# Redesigning a Minibinder Against an Archaeal DRTGG Domain Protein

The target is a DRTGG domain protein from Archaea.

Target sequence: MRDYETMLGEIFGLDAICCIYEYPEPVTLSNFMNKIGASAVFGNIDISIYGYTIIDSAKAIIELHPDQFQKIYGRSTARALIFTGVTSGKSAMVAVRVTNLKPGAVVLQGLNASDVDPVAVRIAEIENIPLLTTPISSEEITTVLNIR

Starting binder, a 90-residue minibinder: QEEDFADFDLNSEKDMLKIIDDTFSDEFDKLTKKFEKFAEDAKKNLPSSEYEKIIKKADKKFFKSSKNLKEFQQYAFDRFKKQIEERKLQ

Here is the predicted structure of the unmutated complex.
């Protein structure tokens, strides 16, 4: 039974929001990208961010009430949203398209540029939001960002 | 014809509603497949009484998750319609 209880948690969304972090001082997006091994699919990366949020995209839509989704922005919308558990980034960017609050940048974890859905790229263009990918694991991201 | 490259207008209510619908349908299909795989594996590997206990719990979670996903889909549609209406007033 214990193994199947763990599998239920993996499927049906627990802890969709991994981390909300506030930088004491703003960090350039370029330095942030270097730290997490990210590349730009779209956008002007000559900006600074005041924090980041790590969120599992699939778990968020089954775990969080829509009114609670805005809490992912912490103290500043000028932050990177790191979406984990993504297959193409489409659902993550559709969520960005329809909400009033917009992030400073979006990171699609575990993808290369060729994996990104054309709808997601088009949304980033319309919203004028830097869209980034990184191929590394969510565990590696937590390691390089010193998340304990 | 080639899929994924059909013309779409992200400022069109019709086009964006279809994109929202397709997006959440895909997410529901993924969730359903995970649930079905879980149920099949549990039925194969557990005694009948233990299977009945875990599948009852899984059914409850699947129902709750499906409901939240549909509420999120409706929220996305309502928010986009509100954005379109706000642009008309400017």

Nothing here was tested at the bench: the structures, the contacts and every verdict on binding are computed predictions.

## 1. Glu27Leu

The binder with Glu27Leu should, by prediction, bind the target less avidly than the current lead, which at this point is the starting design. Residue 27 sits in the binder's first helix. Glu27 packed on the target's Ile61 and Ser91 and hydrogen-bonded to Ser91. Leu27 kept the packing but lost the hydrogen bond, since its side chain is purely greasy. That loss probably mattered. The starting design stayed in the lead.

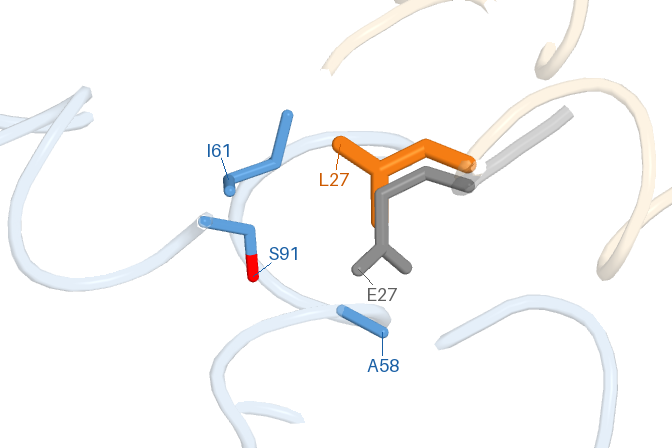
Close-up of Glu27Leu with the target's Ala58, Ile61 and Ser91; the old side chain is gray, the new one orange and the target's residues blue. Dashes in these pictures mark polar contacts in a single prediction; the text counts only contacts that most of the models share.

## 2. Phe62Ile/Phe72Ile

The predicted verdict on Phe62Ile/Phe72Ile is reduced binding. Both residues are in the binder's second helix. Position 62 packed on the target's Phe12 before and after. Phe72 had packed on the target's Ile61, Pro66 and Phe69, and Ile72 lost touch with Phe69. Isoleucine has no aromatic ring and reaches less far, which may explain the drop, though the pair can't be separated. The lead was unchanged.

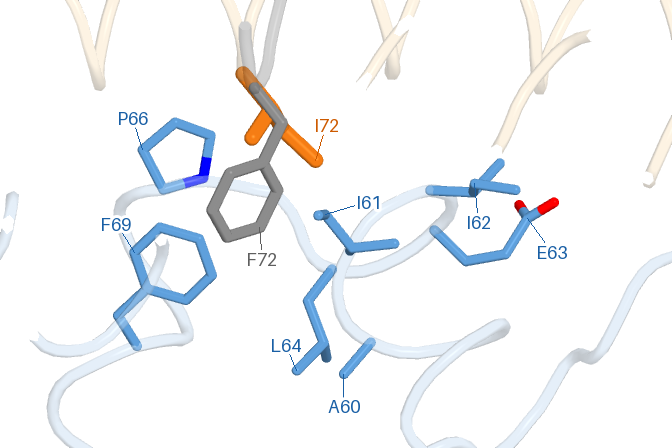
Close-up of Phe72Ile with the target's Ile61, Pro66, Phe69 and neighboring residues.

## 3. Tyr75Val/Gln83Leu

Tyr75Val/Gln83Leu changes two more positions in the binder's second helix. What follows for binding is a predicted impairment. Val75 still packed on the target's Pro66, as Tyr75 had. Gln83 had hydrogen-bonded to the backbone of the target's Arg97 and Val98, and Leu83 could only pack on Val98. Losing a polar side chain there is a likely cause, but Tyr75Val may share the blame. The starting design remained the current lead.

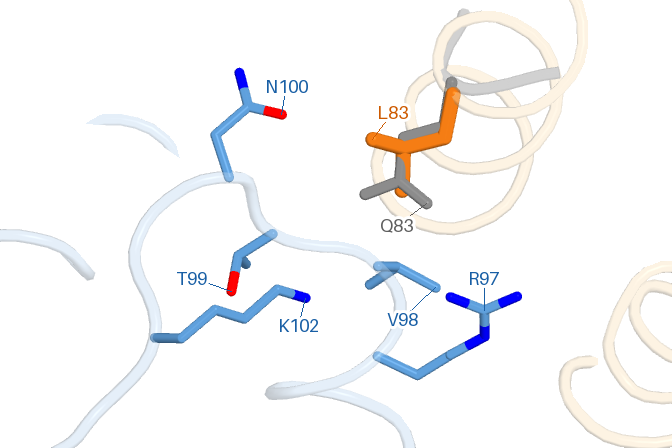
Close-up of Gln83Leu with the target's Arg97, Val98, Thr99, Asn100 and Lys102.

## 4. Asp22Ser

I'd call Asp22Ser a predicted winner for binding the target. Residue 22 is in the binder's first helix, where Asp22 made only glancing contact with the target's Lys90. Ser22 formed a hydrogen bond to that lysine. Opposite charges should have favored aspartate, so charge alone doesn't explain the gain; the new hydrogen bond may. The binder's first loop also shifted, with Phe5 gaining contact with the target's Val119 while Phe8 lost its packing there. Asp22Ser was carried forward in the new current lead.

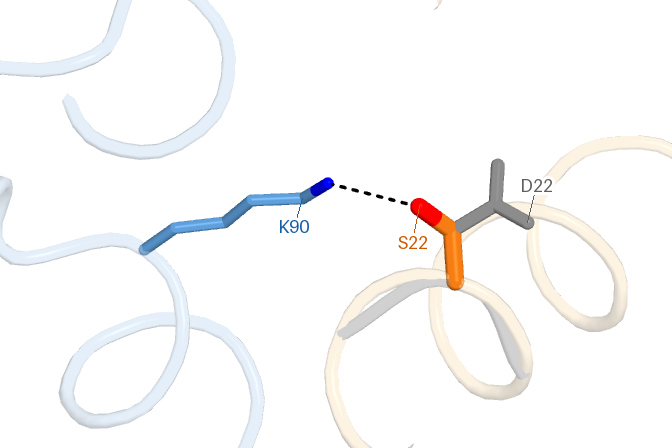
Close-up of Asp22Ser with the target's Lys90.

## 5. Phe62Tyr/Arg79Gln

The binder with Phe62Tyr/Arg79Gln should, by prediction, bind the target about as avidly as the current lead. Both positions are in the binder's second helix. Tyr62 packed on the target's Phe12 just as Phe62 did, and it kept the aromatic ring. Arg79 had packed on the target's Val98 and hydrogen-bonded to Asn100, while the shorter Gln79 hardly met either. The contacts don't show why that loss cost so little. The mutations were not kept.

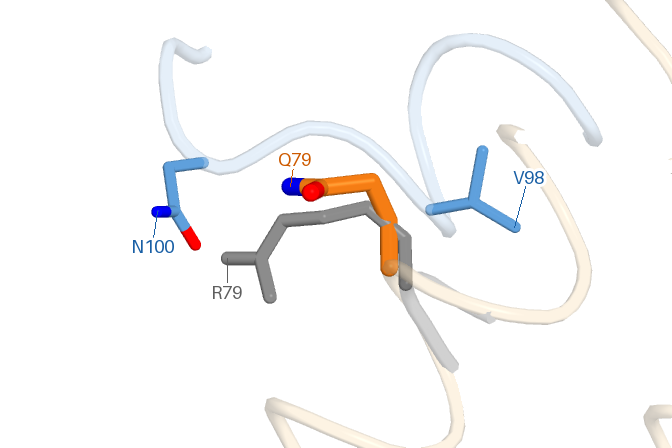
Close-up of Arg79Gln with the target's Val98 and Asn100.

## 6. Lys64Arg

The predicted verdict on Lys64Arg is essentially unchanged binding. Lys64, in the binder's second helix, had no lasting contact with the target. Arg64 only brushed the target's Phe12 and Leu14. The swap also preserved the positive charge, so little difference would be expected. The current lead stayed as it was.

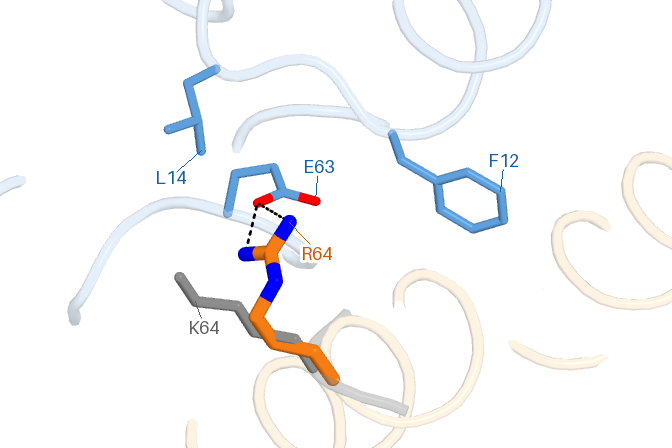
Close-up of Lys64Arg with the target's Phe12, Leu14 and Glu63.

## 7. Leu31Ser

Leu31Ser alters the middle of the binder's first helix. What follows for binding is a predicted impairment. Leu31 packed on the target's Phe12 and Ile62, two greasy residues. Ser31 made only slight contact with them. Serine is small and polar, so it probably gave up hydrophobic packing without offering anything in return. The current lead held its place.

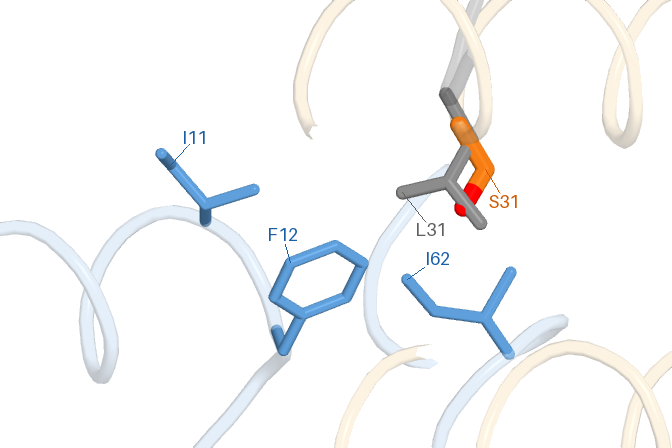
Close-up of Leu31Ser with the target's Ile11, Phe12 and Ile62.

## 8. Phe24Leu/Glu50Met

I'd call Phe24Leu/Glu50Met a predicted loser for binding the target. Position 24 lies in the binder's first helix and position 50 in its second. Leu24 still packed on the target's Ile61, as Phe24 had, and residue 50 had no lasting contact either way. The differences appeared nearby: the binder's Glu27 lost its packing on Ile61, and Asn68 lost a hydrogen bond to that residue's backbone. Leucine's smaller, ringless side chain may have loosened this patch, but the pair was never split. The lead did not change.

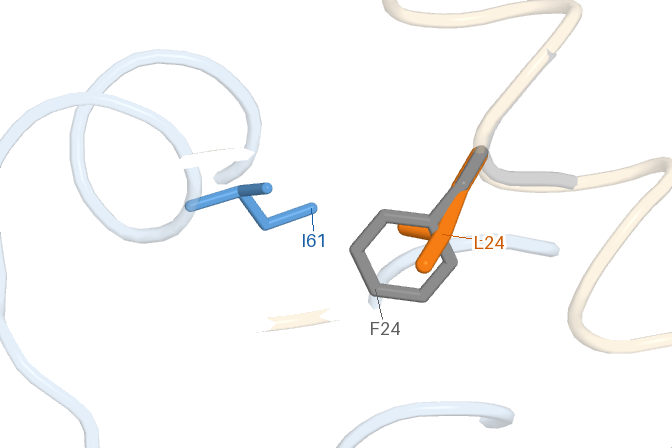
Close-up of Phe24Leu with the target's Ile61.

## 9. Glu2Lys/Phe80Ile

The binder with Glu2Lys/Phe80Ile should, by prediction, bind the target more avidly than the current lead. Residue 2 is in the binder's opening loop, where Glu2 had no lasting contact and Lys2 just grazed the target's Pro118. Residue 80 is in the second helix, and both Phe80 and Ile80 packed on the target's Arg97 and Val98. Nearby, the binder's Gln83 gained packing on Arg97 and a hydrogen bond to its side chain. The more compact isoleucine may have made room for that, but credit can't be divided between the two mutations. Both were carried forward in the new current lead.

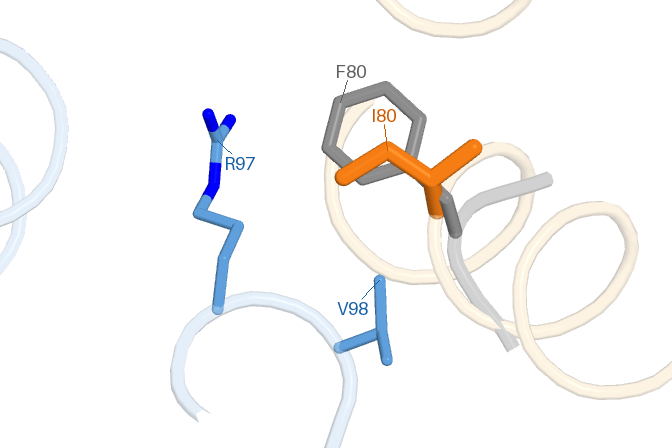
Close-up of Phe80Ile with the target's Arg97 and Val98.

## 10. Leu10Asn

The predicted verdict on Leu10Asn is reduced binding. Leu10 sits in the binder's first loop, where it packed on the target's Arg122 and Ile126 and its backbone hydrogen-bonded to Arg97. Asn10 had no lasting contact with the target, and the binder's Phe5 also lost its hold on Val119 and Arg122. Asparagine is polar and a poor substitute for leucine's greasy packing, which may be why the loop came away. The lead from step 9 stood.

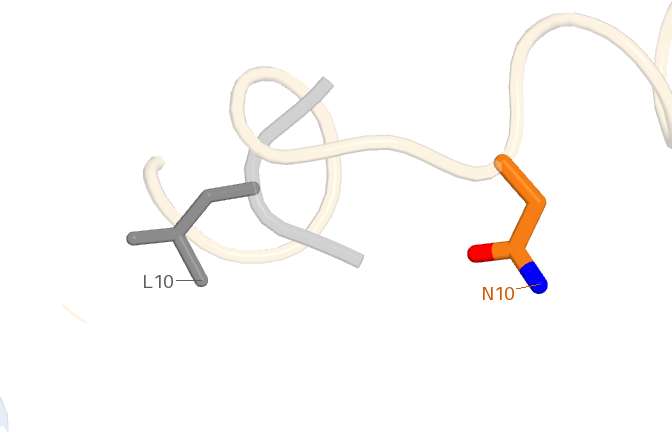
Close-up of Leu10Asn, with the old binder laid onto the new pose and no target residue close enough to be drawn.

## 11. Phe24Thr/Ile80Thr

Phe24Thr/Ile80Thr places a threonine in each of the binder's helices. What follows for binding is a predicted impairment. In the current lead, Phe24 only skimmed the target's Val94, and Thr24 made no lasting contact. Ile80 had packed on the target's Arg97 and Val98, while Thr80 scarcely reached Val98. Threonine is less greasy than either residue it replaced, which probably weakened the packing, though the share of each mutation is unknown. The current lead was retained.

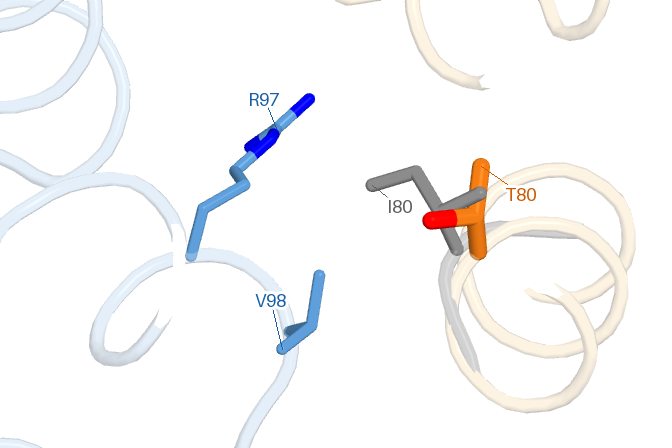
Close-up of Ile80Thr with the target's Arg97 and Val98.

## 12. Lys61Leu/Arg87Glu

I'd call Lys61Leu/Arg87Glu a predicted loser for binding the target. Both positions are in the binder's second helix. Residue 61 packed on the target's Leu8 and Phe12 before and after. Arg87 had a salt bridge with the target's Glu127, despite lying near the positive Arg97 and Lys102. Glu87 instead paired with Arg97 and sat close to the like-charged Glu127. The binder's Gln83 lost its contacts with the Arg97 side chain, perhaps because Glu87 now competed for it. The lead was unaffected.

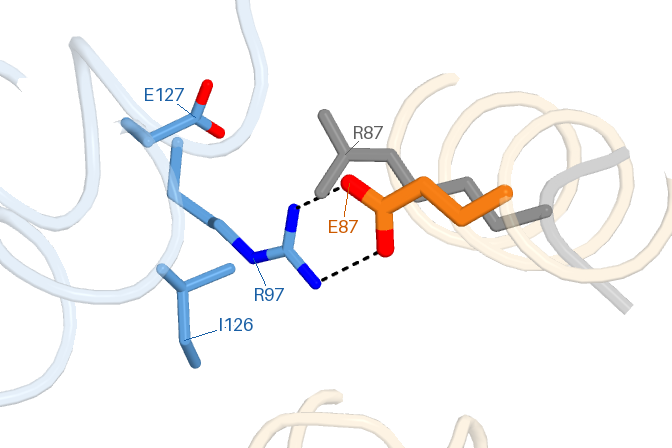
Close-up of Arg87Glu with the target's Arg97, Ile126 and Glu127.

## 13. Asn68Tyr

The binder with Asn68Tyr should, by prediction, bind the target about as avidly as the current lead. Asn68, in the binder's second helix, packed on the target's Ile62 and hydrogen-bonded to the backbone of Ile61 and Leu64. Tyr68 gave up those hydrogen bonds but packed on Ile62, Glu63, Leu64 and His65. The contacts alone can't say whether this was an even trade or whether the position simply counts for little. Asn68 stayed in the lead.

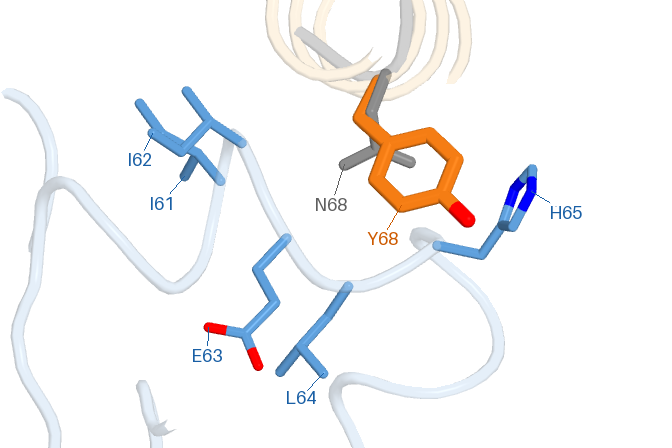
Close-up of Asn68Tyr with the target's Ile61, Ile62, Glu63, Leu64 and His65.

## 14. Ile80Pro

The predicted verdict on Ile80Pro is reduced binding. This mutation tested position 80 by itself. Ile80 packed on the target's Arg97 and Val98, and Pro80 had no lasting contact. The binder's Gln83 and Arg87 also lost contacts, with Arg97 and Glu127 respectively. Proline tends to disrupt helices, so it probably disturbed this stretch as well as removing a greasy side chain. Ile80 was kept.

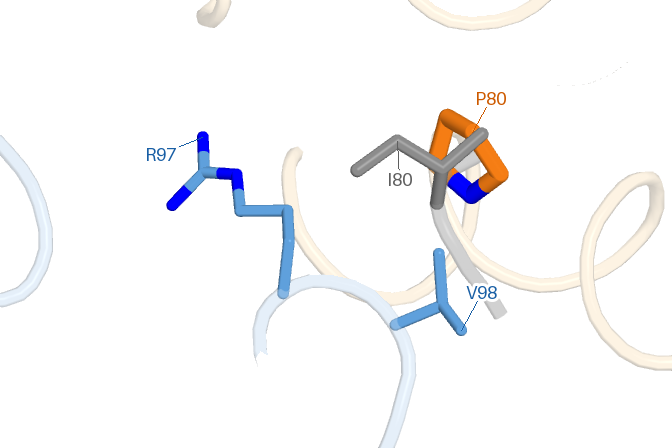
Close-up of Ile80Pro with the target's Arg97 and Val98.

## 15. Gln83Trp

Gln83Trp puts a large aromatic residue into the binder's second helix. What follows for binding is a large predicted impairment. Gln83 had packed on the target's Arg97 and hydrogen-bonded to both its backbone and its side chain. Trp83 kept only the packing. Ile80 also lost its contact with Arg97, and Arg87 its salt bridge with Glu127. Tryptophan's bulk probably crowded out these neighbors. The current lead continued unchanged.

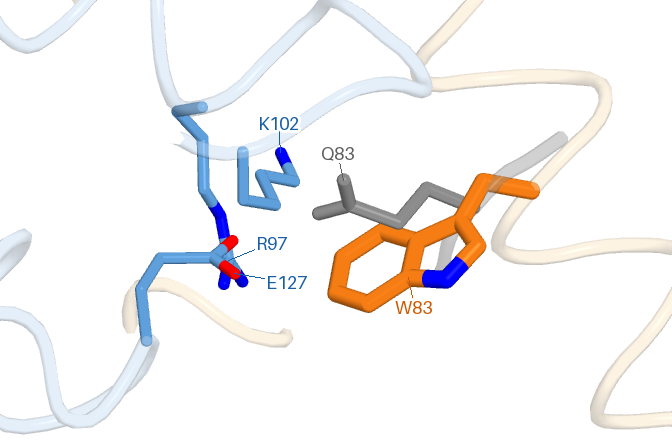
Close-up of Gln83Trp with the target's Arg97, Lys102 and Glu127.

## 16. Asn68Gly

I'd call Asn68Gly roughly neutral, by prediction, for binding the target. Gly68 has no side chain to speak of, so it lost Asn68's hydrogen bonds to the backbone of the target's Ile61 and Leu64 and merely touched Ile61 and Ile62. Together with the similar result for Asn68Tyr, this suggests that side-chain contacts here add little to the predicted binding. The lead kept its asparagine.

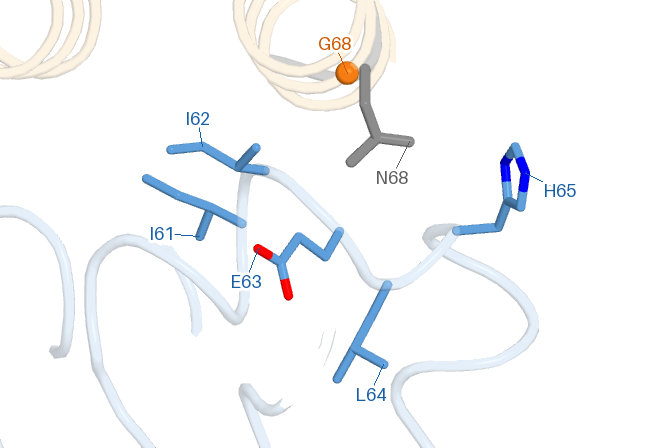
Close-up of Asn68Gly with the target's Ile61, Ile62, Glu63, Leu64 and His65.

## 17. Leu10Glu

The binder with Leu10Glu should, by prediction, bind the target less avidly than the current lead. The target's Arg97 and Arg122 lie near this loop position, so a negative charge might look attractive. Yet Glu10 had no lasting contact, and Phe5 and Phe8 lost their backbone hydrogen bonds to Arg122. As with Leu10Asn, the likely problem is the loss of a greasy side chain. Leu10 remained in the lead.

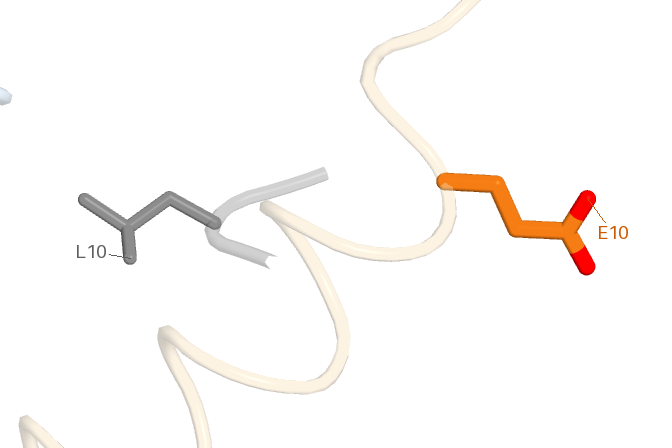
Close-up of Leu10Glu, with the old binder laid onto the new pose and no target residue close enough to be drawn.

## 18. Asn11Tyr/Ala58Ser

The predicted verdict on Asn11Tyr/Ala58Ser is greatly reduced binding. Asn11, in the binder's first loop, had lightly touched the target's Arg97 and Ile126, while Tyr11 had no lasting contact. In the second helix, residue 58 packed on the target's Leu8 before and after. The loop also lost Leu10's backbone hydrogen bond to Arg97 and Phe5's contacts with Val119 and Arg122. Tyrosine's size may have pushed the loop away, but the pair wasn't separated. The lead from step 9 was left standing.

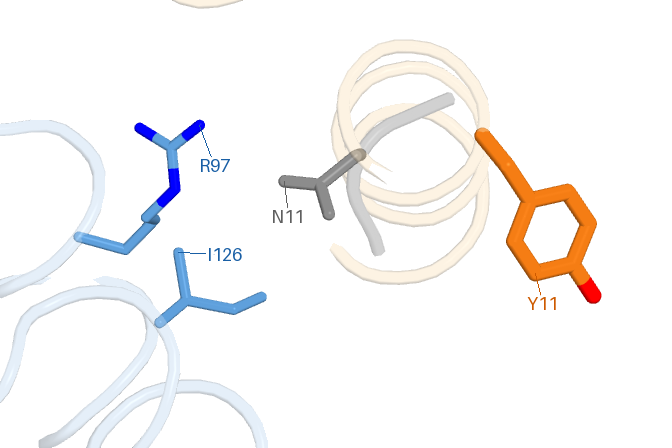
Close-up of Asn11Tyr with the target's Arg97 and Ile126.

## The final design

The best design overall was the one from step 9, carrying Glu2Lys, Asp22Ser and Phe80Ile. It is predicted to bind far better than the starting design.

Final binder sequence: QKEDFADFDLNSEKDMLKIIDSTFSDEFDKLTKKFEKFAEDAKKNLPSSEYEKIIKKADKKFFKSSKNLKEFQQYAFDRIKKQIEERKLQ

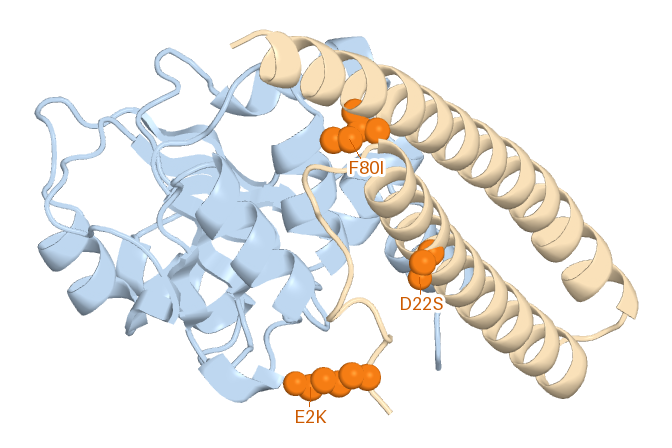
The whole final complex, with the target in pale blue, the binder in pale orange and the side chains that differ from the start shown as orange spheres.

## What this target wants from a binder

The predictions favor a greasy first loop. Leu10 should stay hydrophobic against the target's Arg122 and Ile126, since both asparagine and glutamate did worse there. Bulk at position 11 looks risky, though it was tried only alongside Ala58Ser.

Along the first helix, the predictions favor leucine at 31, facing Phe12 and Ile62, and polar side chains at 22 and 27, which can hydrogen-bond to Lys90 and Ser91. Phe24 also seems worth keeping, but both replacements came with a second mutation.

On the second helix, position 80 suits a compact greasy residue beside Arg97 and Val98. Proline did worse there, as did threonine in a pair. Position 83 favors glutamine, which can hydrogen-bond around Arg97; tryptophan was much worse, and leucine was worse in a pair. Arg87, near Glu127, and Phe72, near Phe69, look worth keeping, with the same doubt about paired mutations. Positions 64 and 68 appear tolerant, which leaves them freer for other needs.

Above all, the predictions warn against swapping greasy contacts for polar ones, and against crowding the area around Arg97.